The target is elongation factor Tu from Leminorella.

Target sequence: MTPKALLVDILFYPSEPGRRSAAPNLSCGRYCPHLIVKGTKDYLGIRFVDGDVAPLGNWITASLETMYDRVDYRLLLSEGAEFYIAEGGNIVGEGRVVGIEMND

Starting binder sequence: MSELEKKIATFAEMLENFLEQWEEDFPESLKGLSEKEIKEARKNAKEVLKIILSDMEAQAEKYRKEAEGMGALKPYLERIEKSIEELKKIIASL

The predicted pose of the binder on its target:
């Protein structure tokens, strides 16, 4: 079984050089960063499908789906997993998995 | 649309969105950095993008095999290959 969507709590760090100047649009389907599970070197491609609207520096709830069909996504992105949000080589935020919606 | 077609089309779109985002965001991330910091940022980006390329190529190969003989899926596969070639060019330029 492959996860259909993940529910996450996330934080985008305050603006500074090398980070975002404004919160990304999480609902348009066009924001596709990578996640780095803390303690690993795996870059897990994802697409945000929805999320709360808030300024940088606030914890928000969002949902996302995975870009790659890797079998280890279930192990790496289990409930409670903590991750960084990366835009290429730049860490722009962090979060944790709070729920998993499975494909039928 | 079949489930395979949906998955392949979604993957093609995700790759295109990633590259568009990269093209806009990476130059912005360099603003305010020293020359030394920019050099390090480009080196780090190159290393990260190589890892990402490996995953994209693996997924594309999986879809290519699954879509074998399905001509209707060829346009999506061509978009994926174009995105992979674009990523290779970005990596080479770093």
């Amino acid at each position: 079984m492959t996860p259909k969507a993940l529910l996450v709590d996330i934080l985008f760090y305050p603006s500074e050089p090398g980070r975002r100047s404004a919160a990304p649009n999480l609902s348009c389907g066009r924001y596709c960063p990578h996640l780095i599970v803390k303690g690993t070197k795996d870059y897990l491609g994802i697409r945000f499908v929805d999320g709360d609207v808030a300024p940088l520096g606030n914890w928000i709830t969002a949902s996302l789906e995975t870009m790659y069909d890797r079998v280890d996504y279930r192990l790496l992105l289990s409930e409670g997993a903590e991750f960084y949000i990366a835009e290429g080589g730049n860490i722009v935020g962090e979060g944790r998995v709070v729920g998993i919606e499975m494909n039928d | 649309m079949s489930e395979l077609e949906k998955k392949i089309a979604t993957f093609a779109e995700m790759l295109e969105n990633f590259l568009e985002q990269w093209e806009e965001d990476f130059p912005e991330s360099l603003k305010g950095l020293s020359e030394k910091e920019i050099k390090e940022a480009r080196k780090n980006a190159k290393e990260v993008l190589k890892i990402i390329l490996s995953d994209m190529e693996a997924q594309a190969e999986k879809y290519r095999k699954e879509a074998e003989g399905m001509g209707a899926l060829k346009p999506y596969l061509e978009r994926i290959e174009k995105s992979i070639e674009e990523l290779k060019k970005i990596i080479a330029s770093l």

All structures and binding effects described here are computed, and only experiments could confirm them.

The first mutant carries Phe11Tyr in helix 1 of the binder and Ile52Leu and Gln59Lys in helix 2, and scores far below the starting design, which remains the template for further replacements. Originally, Phe11 lies against target Met67 and Tyr68, Ile52 meets target His34 and Tyr43, and Gln59 hydrogen-bonds to the backbone of target Asp69. The mutant cannot be placed reliably, so its contacts are unknown.

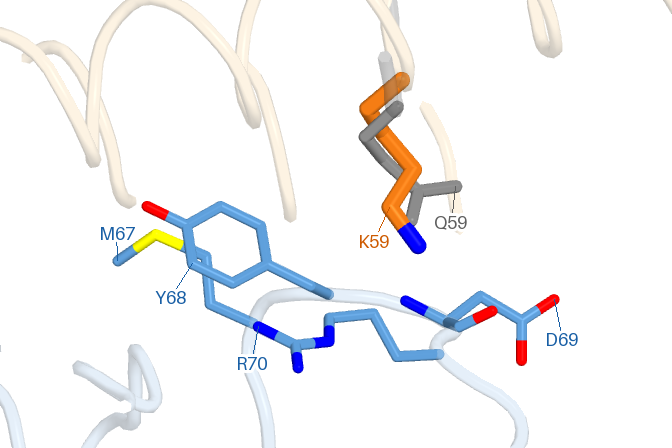
Gln59Lys overlaid on the template pose near target Tyr68 and Asp69, with the old side chain gray, the new one orange and target residues blue. Each close-up shows one of several predicted models, with close polar atoms joined by dashes; the description keeps to bonds found in a majority of the models.

With Phe18Gln, Ile52Leu and Asp55Asn, predicted binding is reduced. No dependable complex emerges, but the replacements remove an aromatic ring from beside target His34 and the charge that pairs with target Arg70, and either loss could matter.

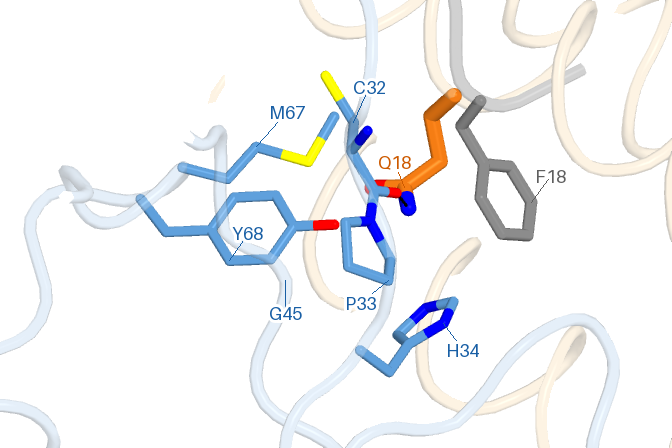
Phe18Gln beside target Cys32, Pro33 and His34.

Combining Met14Ala, Ser29Thr and Lys62Leu gives a much poorer predicted binder, of uncertain orientation. Alanine is probably too short to reach target Arg47, Glu65 and Met67 as Met14 does, and leucine cannot reproduce the salt bridge from Lys62 to target Asp69.

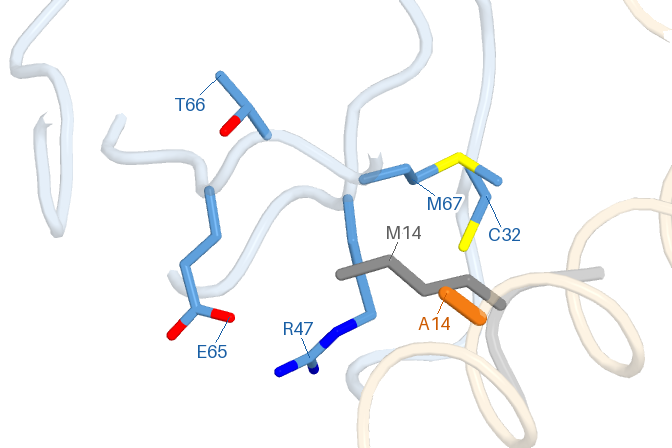
Met14Ala near target Arg47, Glu65 and Met67.

The helix 1 mutant Thr10Asp, Asn17Asp, Phe18Lys is far less likely to bind, by the model. In the template, Asn17 hydrogen-bonds to the backbone of target Gly29 and Phe18 rests on target His34. Burying charges here may be costly, although there is no trustworthy structure to show it.

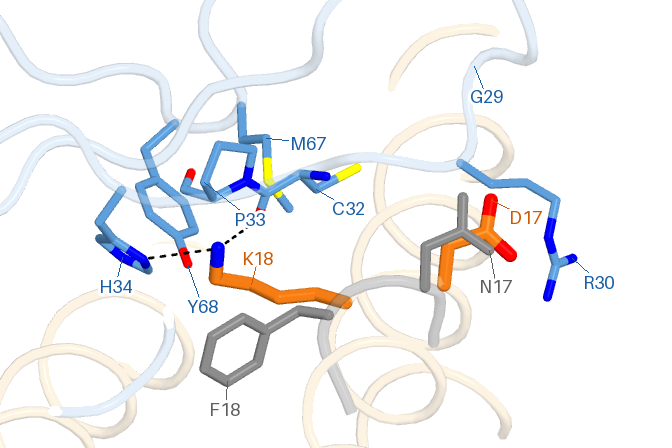
Phe18Lys and Asn17Asp with target Gly29, Arg30 and His34.

Leu15Tyr, Ser29Glu and Met56Leu together are expected to reduce affinity greatly. Leu15 only grazes target Met67, as Ser29 does target Gly18 and Asn90, while Met56 contacts target Tyr68. The mutant's placement is unresolved and the cause unclear.

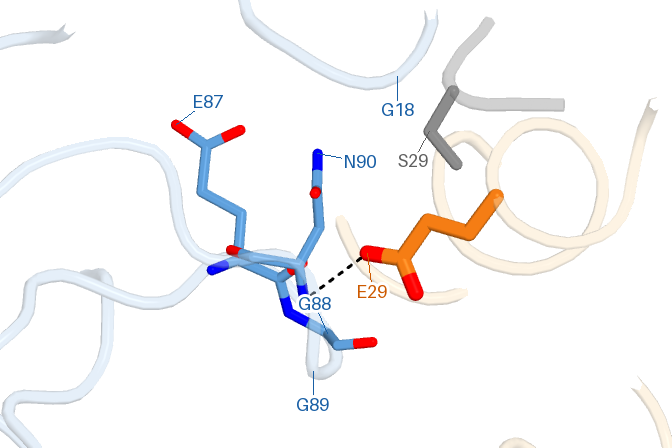
Ser29Glu near target Gly18, Glu87 and Asn90.

When Phe11Tyr accompanies Ile52Ala and Gln59Arg, predicted binding is sharply reduced, and no convincing pose is found. The same positions change as in the first mutant, possibly disturbing the packing at target His34 and the hydrogen bond to target Asp69.

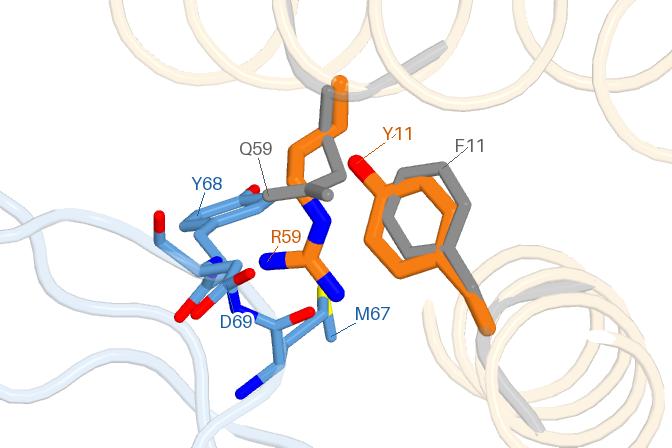
Gln59Arg and Phe11Tyr overlaid on the template pose beside target Met67, Tyr68 and Asp69.

The mutant with Phe11Tyr, Met14Tyr and Asn17Ile scores far above the starting design and becomes the template. Tyr11 adds a hydrogen bond to target Tyr68. Tyr14 keeps target Met67 but exchanges target Arg47 and Glu65 for Cys32 and Tyr68, less polar neighbours that plausibly suit a broad ring. Ile17 gives up the bond to target Gly29 yet still lies along target Arg30, while binder Met56 loosens from target Tyr68. No single replacement can be credited, but Tyr11 is evidently tolerated in this company.

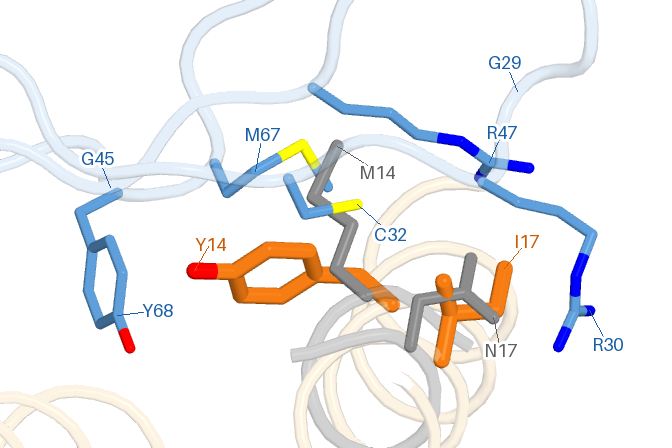
Met14Tyr and Asn17Ile among target Arg30, Cys32, Met67 and Tyr68.

Adding Glu3Tyr, Ile17Gly and Asp55Leu yields a far poorer predicted binder with no reliable placement. Glu3 has no lasting target contact, so likelier causes are the loss of Ile17 against target Arg30 and of the Asp55 salt bridge to target Arg70.

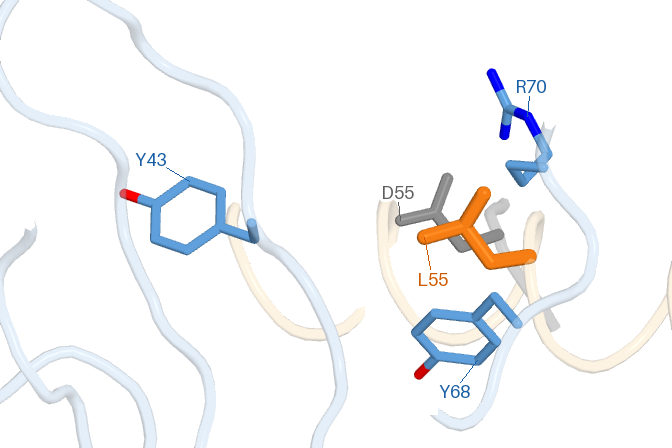
Asp55Leu near target Tyr43, Tyr68 and Arg70.

Tyr11His, Tyr14Phe and Ile52Ala are expected to reduce affinity. His11 hydrogen-bonds to the backbone of target Met67 instead of to target Tyr68, and Phe14 keeps the tyrosine's packing partners. Ala52, however, scarcely reaches target His34, so lost hydrophobic bulk may contribute.

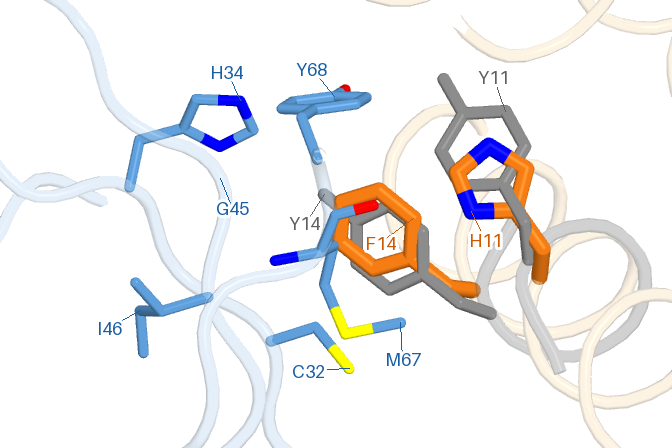
Tyr14Phe and Tyr11His with target Cys32, Gly45, Met67 and Tyr68.

The mutant bearing Tyr11Phe, Gln21Asn and Asp55Pro scores below the template. Phe11 lacks the hydroxyl that bonded to target Tyr68, and the hydrogen bond from position 21 moves from the backbone of target Cys32 to that of Arg30. Pro55 forfeits the salt bridge to target Arg70 and, having no amide hydrogen, probably strains helix 2.

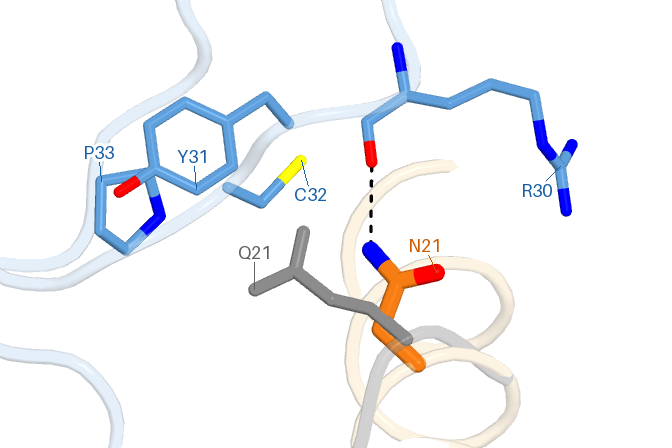
Gln21Asn beside target Arg30, Tyr31 and Cys32.

With Tyr11Phe, Tyr14Met and Met56Leu, the design is less likely to bind, by the model. Met14 turns from target Cys32 and Tyr68 toward Ile46, Arg47 and Thr66, and hydrogen bonds from binder positions 11 and 59 to target Tyr68 and Asp69 disappear. Since Ile17 is retained, one or both tyrosines probably contribute to the earlier gain.

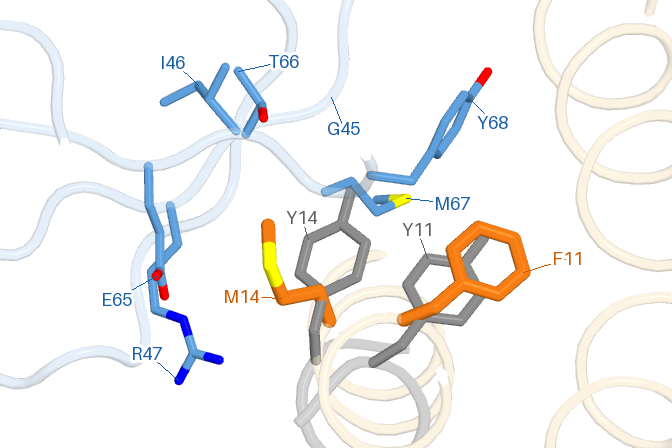
Tyr14Met and Tyr11Phe near target Ile46, Arg47, Met67 and Tyr68.

For Leu33Trp, Ile52Tyr and Gln59Val, predicted binding is greatly reduced, and the complex is poorly defined. Larger rings may not fit where Leu33, in the binder's loop, meets target Pro17 or where Ile52 meets target His34. Valine also cannot make the Gln59 hydrogen bonds to target Asp69.

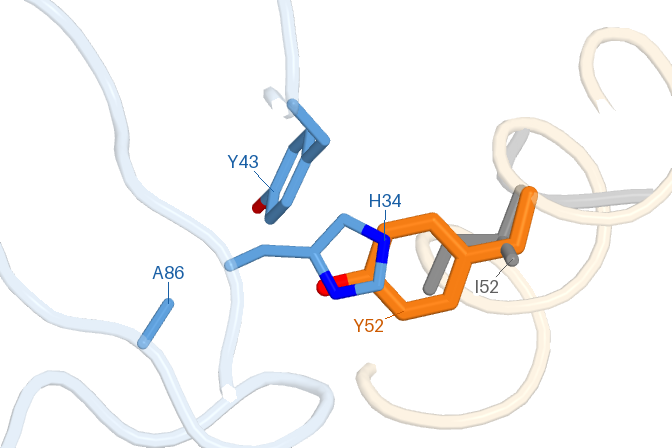
Ile52Tyr overlaid on the template pose near target His34, Tyr43 and Ala86.

Gln21Asn, Asp25Asn and Met56Ile produce a much better predicted binder, and all are carried into the new template. Asp25 sat close to the like charge of target Glu87, whereas neutral Asn25 rests against it, which suggests relief of repulsion. Asn21 trades packing against target Tyr31 and Cys32 for an added bond to the backbone of target Arg30, keeping that to Cys32. Ile56, like the methionine, only brushes target Tyr68. The individual effects are not separated.

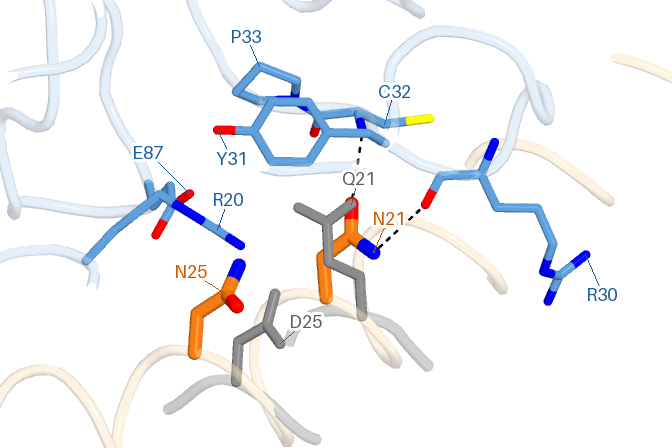
Gln21Asn and Asp25Asn with target Arg20, Arg30, Cys32 and Glu87.

The mutant combining Tyr14Met, Ile17Asn and Ile56Gln scores far below this template. Asn17 recovers its bond to the backbone of target Gly29, but Met14 leaves target Tyr68, which also loses its hydrogen bond from binder Tyr11. Gln56 stays marginal, so the result seems to favor tyrosine and isoleucine packing at positions 14 and 17.

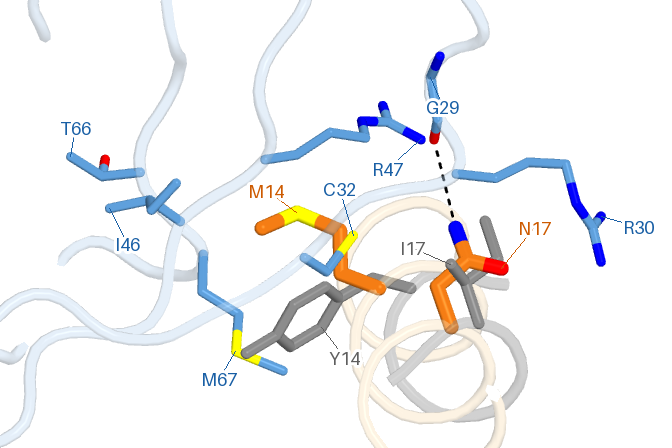
Tyr14Met and Ile17Asn near target Gly29, Arg30, Cys32 and Met67.

After Lys6Ile, Leu15Ala and Val48Ala, predicted binding is essentially unchanged, and the template is kept. Positions 6 and 15 have little target contact to lose, and Ala48 still reaches target Tyr43 and Gly88, though not Gly89. Binder Tyr11 loses its hydrogen bond to target Tyr68 while Tyr14 gains one to target His34, perhaps in compensation.

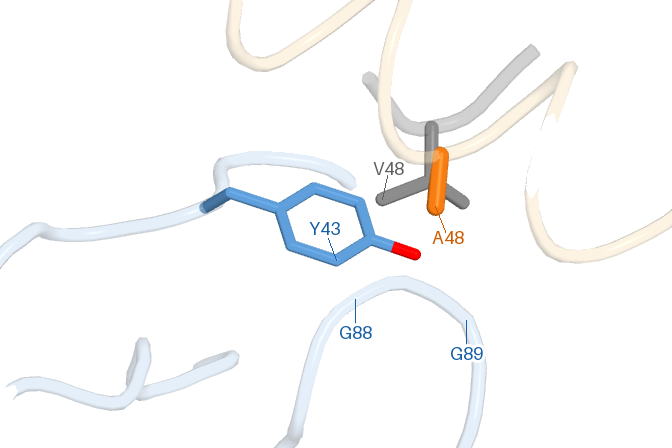
Val48Ala beside target Tyr43, Gly88 and Gly89.

Tyr14Glu, Ile17Asp and Ile56Met make the design much less likely to bind, by the model. No secure pose is obtained, but carboxylates, which are costly to strip of water, probably substitute poorly for the side chains covering target Cys32 and Met67.

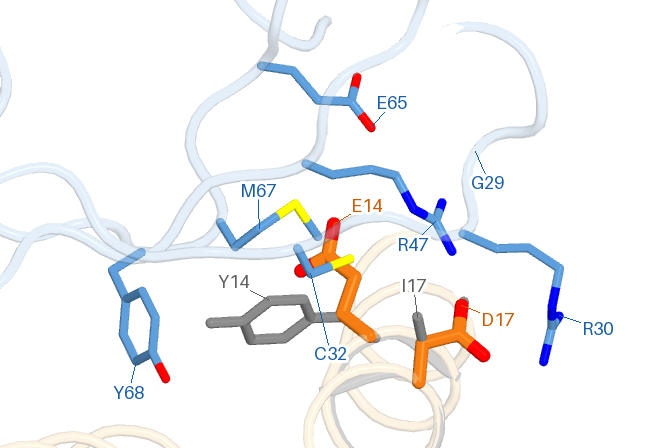
Tyr14Glu and Ile17Asp overlaid on the template pose near target Arg30, Cys32 and Met67.

Introducing Ile17Gly, Asn25Asp and Ile56Leu is expected to reduce affinity sharply. Gly17 surrenders most of the contact with target Arg30 and Cys32 and may destabilize helix 1. Asp25 forms a salt bridge with target Arg20 but again brings negative charge to target Glu87. Neither that bridge nor the closer fit of Leu56 to target Tyr68 appears to compensate.

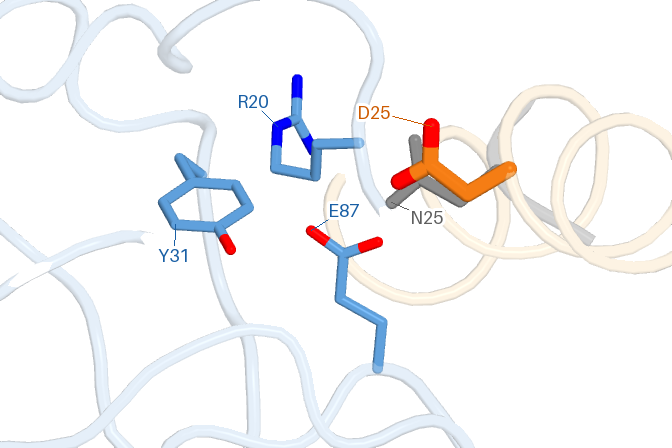
Asn25Asp among target Arg20, Tyr31 and Glu87.

The Lys7Arg, Asn25Phe, Asp55Gly mutant is a poorer predicted binder. Arg7 gains a salt bridge to target Asp69 and Phe25 lies against target Tyr31 and Glu87, but Gly55 abandons target Arg70. That loss, or the flexibility of glycine within a helix, may outweigh the new contacts.

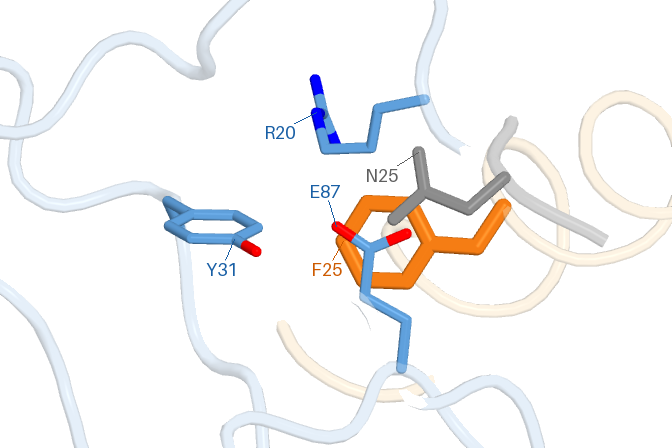
Asn25Phe near target Arg20, Tyr31 and Glu87.

With Tyr14Thr, Phe18His and Gly32Trp, the mutant scores far below the template. His18 stays on target His34 and bonds to the backbone of target Cys32, and Trp32 in the loop settles against target Pro17. Thr14, however, retains only target Met67, making the missing ring a plausible cause.

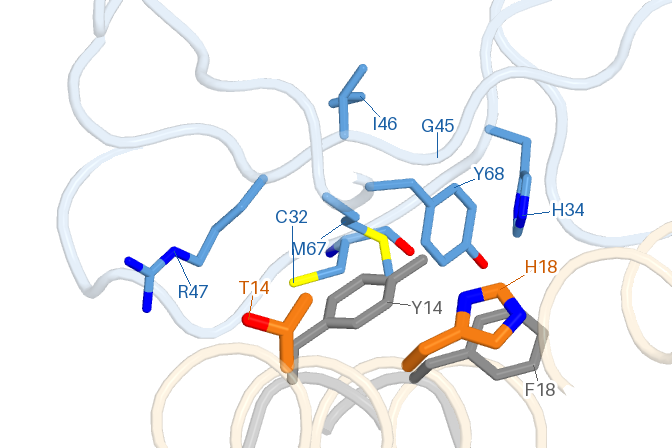
Tyr14Thr and Phe18His with target Cys32, His34, Met67 and Tyr68.

The best design overall carries Phe11Tyr, Met14Tyr, Asn17Ile, Gln21Asn, Asp25Asn and Met56Ile. Its predicted binding is greatly improved over the start, and its interface is modelled with confidence.

Final binder sequence: MSELEKKIATYAEYLEIFLENWEENFPESLKGLSEKEIKEARKNAKEVLKIILSDIEAQAEKYRKEAEGMGALKPYLERIEKSIEELKKIIASL

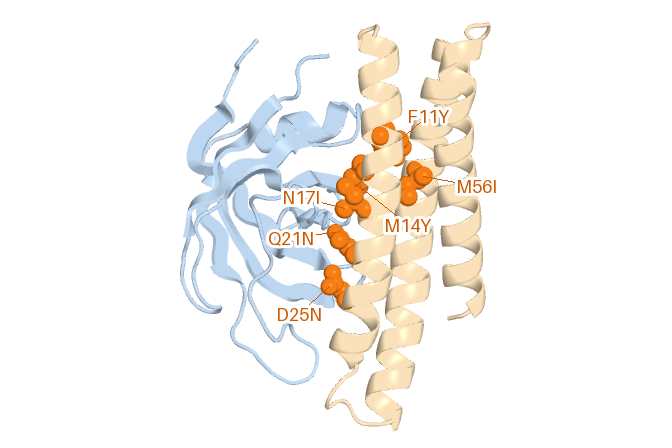
The whole final complex, with the target pale blue, the binder pale orange and side chains that differ from the start as orange spheres.

Because every mutant combines replacements, the preferences of single positions are inferred. On binder helix 1, the predictions favor tyrosines at 11 and 14 over the patch formed by target Cys32, Met67 and Tyr68, isoleucine at 17 along target Arg30, and phenylalanine at 18 against target His34. Further along they favor short neutral amides, with Asn21 bonding to the target backbone and Asn25 beside target Glu87. On helix 2 they favor keeping Ile52 against target His34, Asp55 paired with target Arg70, and Gln59 and Lys62 engaging target Asp69, while position 48 tolerates alanine. They weigh against small or acidic side chains at 14 and 17, polar ones at 18, a negative charge at 25, and glycine or proline at the helical contact positions.